# Redesigning a nanobody against the hydrolase TatD

Target, TatD from Bacillota: MYTDSHCHLTCDELYDQLDEVLANMHSLSSCMIMCTNETEFQRALLIKKQDPRFKVAFGFFPGDAKEVSHQDLEQLEMNLKEGLIDVLGEIGLDYYWDDSFKEIQKELFIKQIELANRYKVPISIHMREATNDCLSILKQYAKTKIIFHCFSGSLETMKECLKMNSLISFAGVITFKNAKHAPACVKACPIDRILSETDSPYLTPVPYRGKRNQPAYVEFVEKKIAELKESDLESVCRQIEQNFLSLFE

Starting nanobody, numbered sequentially rather than by an antibody scheme: EVQLVESGGGLVQPGGSLRLSCAASGSDIYPYIMAWYRQAPGKGRELVAGINMRGNKRYADSVKGRFTISRDNAKNTLYLQMNSLRPEDTAVYYCAFGDGITLDESEMEYWGQGTLVTVSS

In silico complex, binder last:
């Protein structure tokens, strides 16, 4: 059984085909739905209510930092207080796509870490071209388990991440023929610190490049992890599921 | 199997506008980071604009505020709206799709044939 630790199942592109997408997920035992807005969040809550495989994540993405109001953060806190959010994410810093508002991004990131600390939920991290600031903030403020989503950094960066209370999540990028850092990071990362994800509908793994990604394709990510670890697939899948479930103990 | 065909180039006066299109066949554009590059005579190829899978956009400083990149996933097409054109914008414009998560040229796997834009009075 496979685990998808990060998918946008309730975005319009997947939700418009939800029945087919869910039917394809027969081999998944665990899935975390990453929500970026209220519509996606409400959809995810309904799915989780009917299917215990699902966890729900919500938080404010660094690219949206200028649009996040005090009222938005109050609503986020209310949802955390009500136990509706299993993981606070996707949060963090992105200086590659949006480097004009670094201080606003950092302020929002810190506020969300403090909310996760208060309500004792794990955090899922977006880190793009912002490694030094992101790790500095996490070391100073984070007190809950950290997921480094779709890890694509250097081995040295991964070693710094592993010094924290963290899991390293790998996506379909590890299957790409031009992948540079991520396969080496999979080989070096302890198996009890690894998560697998699709980031669907994005980053479709080989052999399905050119198709819209979906949670069912996480099997190709886990197969690649097992190949890179030179390990039995069933044993790798069980360990990844255990790693994921440990977030919620 | 993935093929990219650019169109919309041509001759235009300074201050004019053009819209470039890049039609993709052989796959959905969803899984790719996508970009426009250009190459002026005697110069290297340079990034003009890029768009990631989530719709985040990045522009070269020389075109910021004048050019807009967009995509239409239903039509499997990437666009570049070029306004306030200058003679310095004269180049062959290429679309590119890549497997990676950055706009580095080495991460681009598929390239179009190019379309010529000439800005001249």

All structures and outcomes here are computed predictions, not laboratory measurements.

## Trial 1: P31T + R54V + I101D + D104T

Binder P31 rests against target G210, R54 contacts target Y202 and salt-bridges D199, I101 holds target R128 through packing and a backbone hydrogen bond, and D104 grazes target Y96. Could these substitutions cost the binder some of its predicted grip?

Prediction: Yes, the modelled grip loosens, so the starting design remains the parent, the best design so far. Binder D101 pairs with target R128 and hydrogen-bonds to S152, while T31's backbone bonds to target R209. However, V54 keeps only target Y202, and T104 has no steady partner. Losing the arginine's salt bridge may outweigh the gains, though no substitution is tested alone.

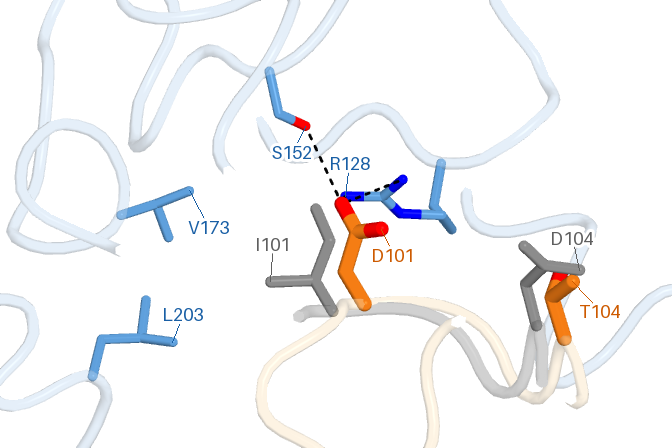
I101D + D104T near target R128, S152, V173 and L203, with old side chains gray, new ones orange and target residues blue. These views use one predicted model apiece and draw its polar contacts as dashes; the discussion ignores those that don't recur across predictions.

## Trial 2: N56S + G98A + E107D

Binder N56 lies against target W97, G98 brushes target R209, and E107 has no steady partner. Are these substitutions likely to reinforce the interaction?

Prediction: No, it is likely left as is, and the parent stays. Binder S56 and A98 keep the same neighbours, and D107 only grazes target N178. Such conservative changes apparently add little here.

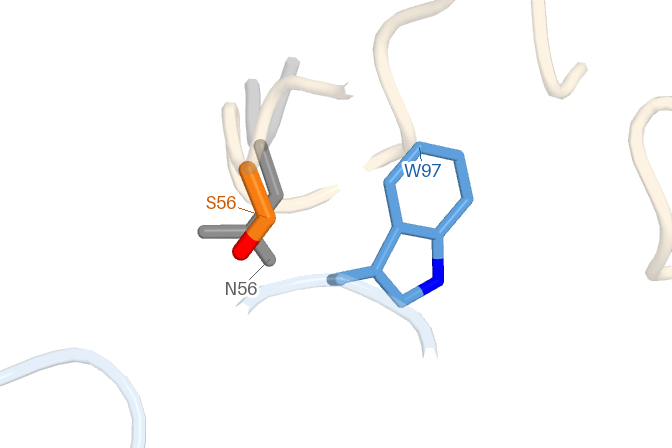
N56S beside target W97.

## Trial 3: R58P

Binder R58, in CDR2, lies against target Y96 and W97 and hydrogen-bonds to Y96's backbone. Does proline leave predicted binding better or worse than the parent's?

Prediction: Worse, so it is dropped. Binder P58 reaches only target W97, and binder L103 also stops packing against target Y96. Proline has neither arginine's reach nor its hydrogen-bond donors, which probably explains the weaker hold on this aromatic pair.

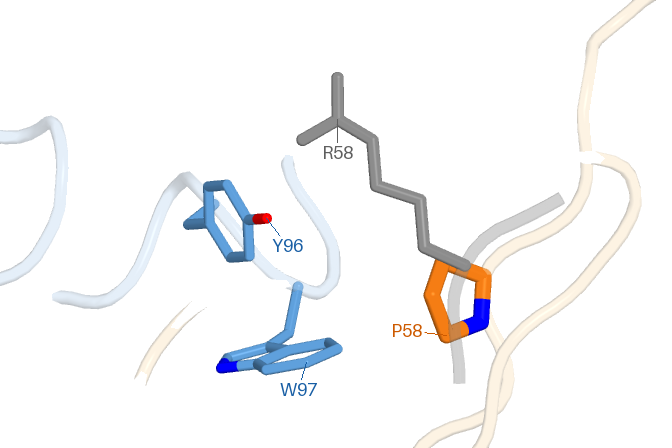
R58P beside target Y96 and W97.

## Trial 4: Y32G + N52S + R58P + D99L

Binder Y32 leans on target R209, N52 on target W97, and R58 on target Y96 and W97. Binder D99 touches target F176 and salt-bridges R209. If the budget covers only predicted improvements, does this variant qualify?

Prediction: It doesn't; computed binding goes down and the parent stays. The pose shifts, binder G32 loses steady contact, and S52 and P58 touch only target W97. Binder L99 meets target R209, including through a backbone hydrogen bond, but cannot pair with its charge. R58P is unfavorable alone, so the other substitutions' share is unclear.

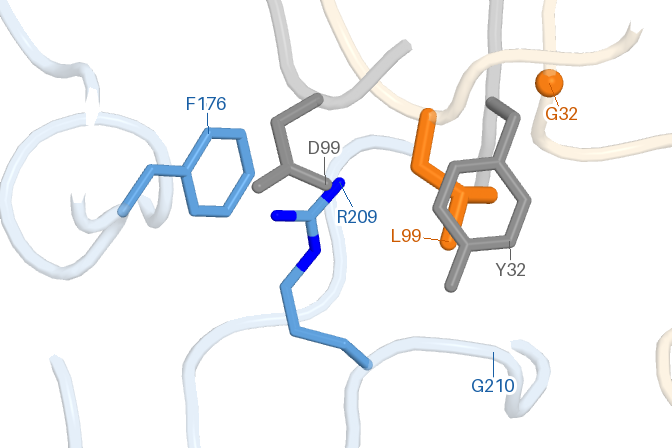
D99L + Y32G near target F176, R209 and G210.

## Trial 5: Y30E + R54I + K57N

Binder Y30 sits against target E13 and R212, hydrogen-bonding to the latter. Binder R54 engages target D199 and Y202, and K57 skims target W97. Is this variant expected to be a poorer binder than the parent?

Prediction: Yes, poorer in the model, and it is discarded. Binder E30 salt-bridges target R212 but brings a negative charge close to target E13. Binder I54 keeps target Y202 and loses the salt bridge, while N57 still skims target W97. Repulsion and the lost charge pair are both plausible causes.

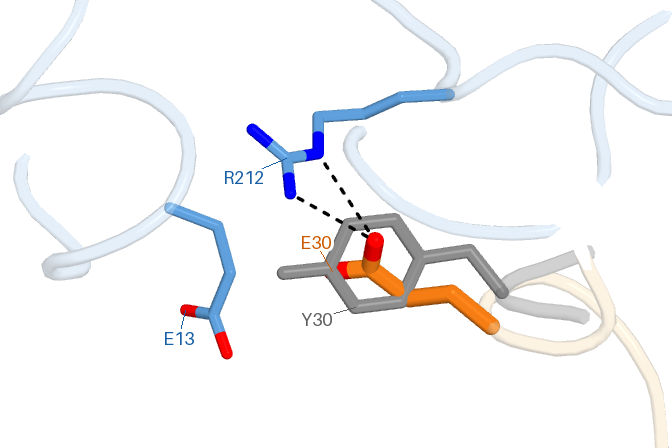
Y30E near target E13 and R212.

## Trial 6: Y30F + Y32H + N52S

Binder Y30 contacts target E13 and R212, Y32 contacts target R209, and N52 contacts target W97. Could these substitutions loosen the predicted grip?

Prediction: No, the modelled grip stays about as before, and the parent is kept. Binder F30 gives up the hydrogen bond to target R212 and nestles against E13, P201 and Y202. Binder H32 only grazes target G210, S52 keeps target W97, and D99 gains packing against target R209. Gains and losses may cancel.

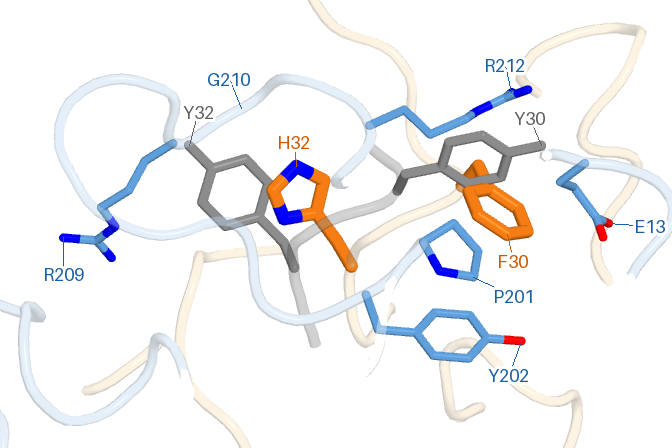
Y30F + Y32H near target E13, P201, Y202, R209, G210 and R212.

## Trial 7: R54L + N56L + K57M + L103Y

Binder R54 salt-bridges target D199, N56 touches target W97, and K57 skims it. Binder L103, in CDR3, lies against target Y96 and W97, its backbone bonded to Y96. Is the interaction likely to be reinforced?

Prediction: No, it is likely undermined severely, and the parent stays. The binder cannot be placed reliably, so there are no contacts to interpret. Removing CDR2's polar groups or crowding the target's aromatic pair could be responsible.

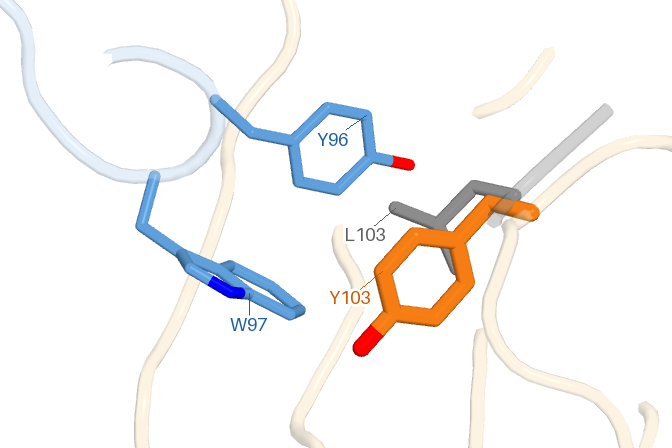
L103Y with target Y96 and W97.

## Trial 8: P31L

Binder P31, in CDR1, rests against target G210. Does leucine make predicted binding better or worse?

Prediction: Neither; computed binding looks about equal, so the parent stays. Binder L31 lies against target K211 and R212 instead, S27 bonds to target G210's backbone, and D99 gains packing against target R209. These added contacts bring no clear benefit.

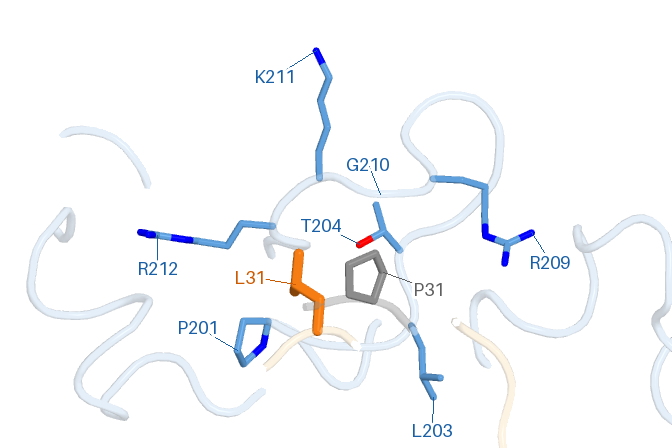
P31L near target P201, L203, T204 and R209 through R212.

## Trial 9: P31I + N56S + E107D

Binder P31 touches target G210, N56 touches target W97, and E107 lacks a steady partner. Does this variant earn a place in a budget reserved for predicted gains?

Prediction: It qualifies; computed binding goes up, and all three substitutions enter the new parent. Binder I31 spans target G210 and K211, S56 keeps target W97, and D107 salt-bridges target K180. Binder S27 and R58 gain hydrogen bonds to target G210 and Y96, respectively. N56S + E107D changes little alongside G98A in trial 2, which suggests that isoleucine's fit matters, though it is never tested alone.

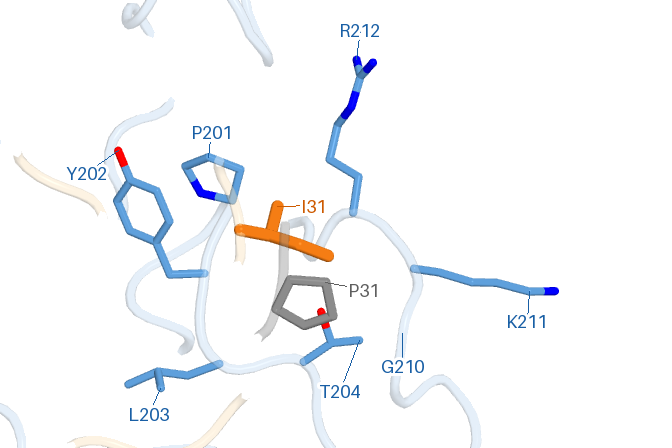
P31I near target P201 through T204 and G210 through R212.

## Trial 10: Y32H + L103I + S106Y + D107N

Binder Y32 grazes target G210, L103 holds target Y96 and W97, S106 brushes target N178 and K180, and D107 pairs with that lysine. Is the variant expected to bind more poorly than the parent?

Prediction: No, it is modelled as equivalent and is not adopted. Binder I103 keeps target W97 and the backbone bond to Y96, while H32 and Y106 remain marginal. Binder N107 trades the salt bridge for a hydrogen bond to target N178, suggesting that this charge pair is replaceable.

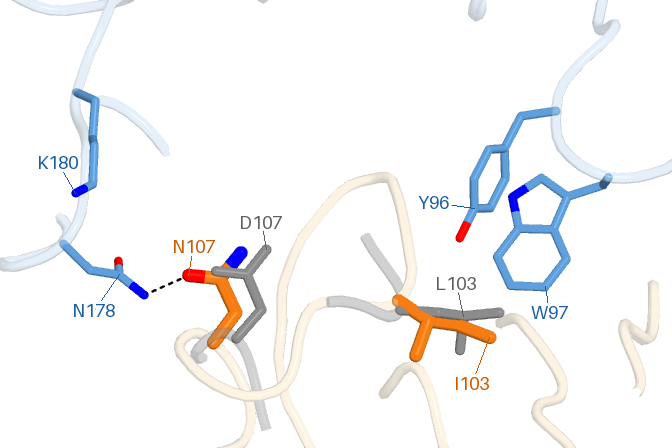
L103I + D107N near target Y96, W97, N178 and K180.

## Trial 11: D28E + M53P + K57T + G98A

In the parent, binder D28 and G98 have no steady partners, M53 lies against target Y202, and K57 skims target W97. Could these substitutions cost some predicted grip?

Prediction: No, the modelled grip tightens, and all four are carried forward. Binder E28 salt-bridges target R212, P53 keeps target Y202, and T57 and A98 contribute little contact. Binder D99 gains hydrogen bonds to the backbone of target L203 and T204, while I31 loses target K211. Glutamate's extra reach and stiffer loops may both help, but the credit cannot be divided.

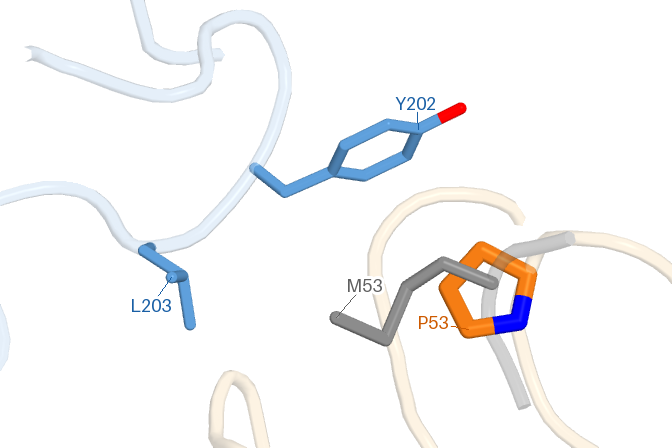
M53P beside target Y202 and L203.

## Trial 12: Y30F

Binder Y30 now rests against target E13 and P201 and hydrogen-bonds to R212. Is removing its hydroxyl likely to reinforce the interaction?

Prediction: Yes, it is likely reinforced, and this becomes the parent. Binder F30 fits against target E13, P201 and R212 without the hydrogen bond. The ring seems to be what this site needs. Y30F brings no net gain in trial 6, so its benefit probably depends on context, perhaps on binder E28 now pairing with target R212.

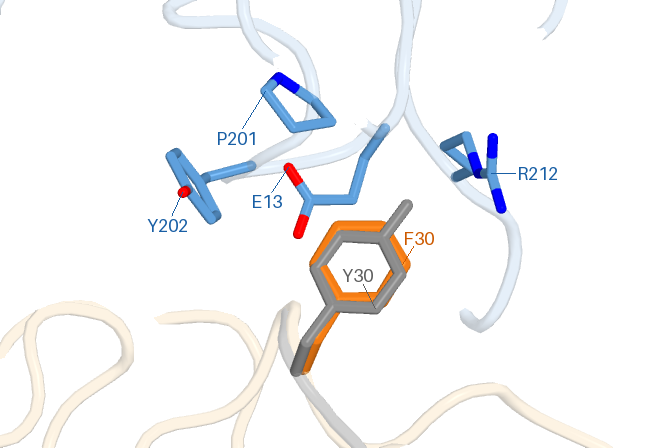
Y30F near target E13, P201, Y202 and R212.

## Trial 13: G50L + S56N + L103K

Binder G50 grazes target W97, while S56 and L103 lie against it. L103's backbone also bonds to target Y96. Is predicted binding better or worse with these substitutions?

Prediction: Worse, so the parent stays. Binder L50 reaches target Y96 and W97, and N56 keeps W97, but K103 only brushes target Y96 and E129. Binder D99 and I101 lose hydrogen bonds to target T204 and R128, respectively. A charged lysine probably suits the aromatic patch poorly, though L50 could also be crowding it.

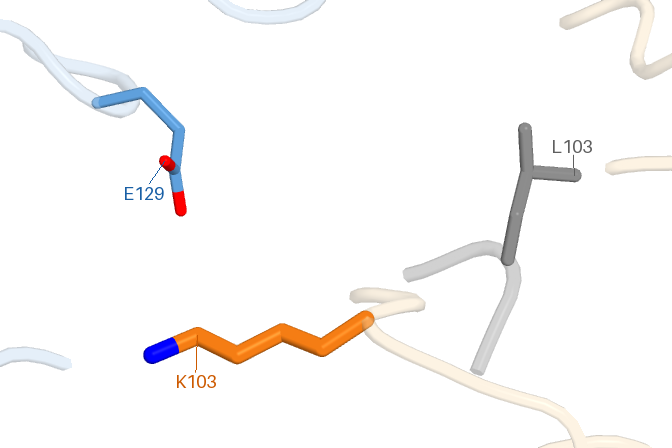
L103K near target E129, with the old binder laid onto the new pose.

## Trial 14: N52W

Binder N52 sits against target W97. On a budget for predicted improvements only, does tryptophan qualify?

Prediction: It doesn't; computed binding goes down, and the substitution is dropped. Binder W52 touches target F61 as well as W97, but binder R54 switches its salt bridge from target D64, its partner in this parent, to E90. The bulky ring may displace that neighbouring arginine.

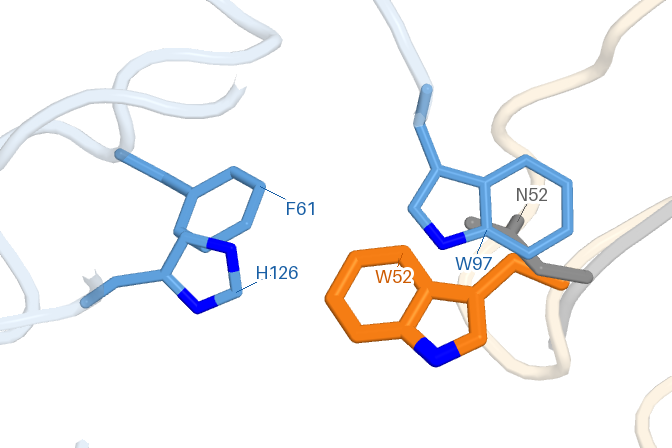
N52W near target F61, W97 and H126.

## What this target wants

The best design comes from trial 12 and carries D28E + Y30F + P31I + M53P + N56S + K57T + G98A + E107D. It is predicted to bind far better than the start, with a confidently modelled interface.

Final sequence: EVQLVESGGGLVQPGGSLRLSCAASGSEIFIYIMAWYRQAPGKGRELVAGINPRGSTRYADSVKGRFTISRDNAKNTLYLQMNSLRPEDTAVYYCAFADGITLDESDMEYWGQGTLVTVSS

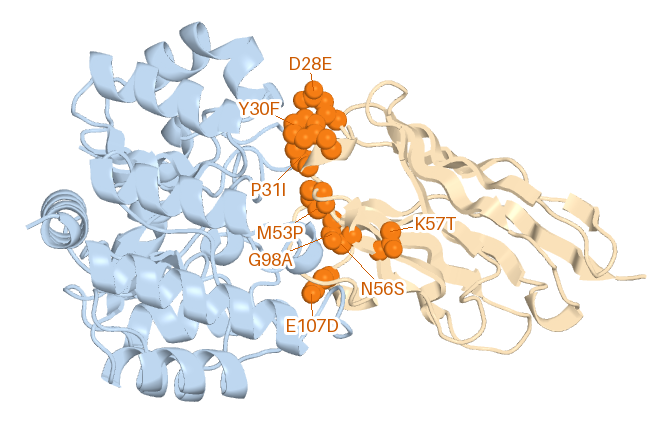
The whole final complex, with the target pale blue, the binder pale orange and side chains that differ from the start as orange spheres.

Around target Y96 and W97, the predictions favor arginine at binder position 58, leucine or isoleucine at 103, and small polar residues at 52 and 56. For the target's basic R209 and R212, they favor acidic partners in binder E28, D99 and E109, although these are never tested individually. Nearby, binder F30 suits target E13, P201 and R212, and I31 and P53 each arrive with an improving set. Binder R54, which ends up against target F61 and D64, looks worth keeping, since every variant that replaces it fares worse, albeit always with other substitutions.

The predictions argue against proline at binder position 58 and tryptophan at 52. Less certainly, they disfavor an acid at 30, leucine at 99, and lysine or tyrosine at 103.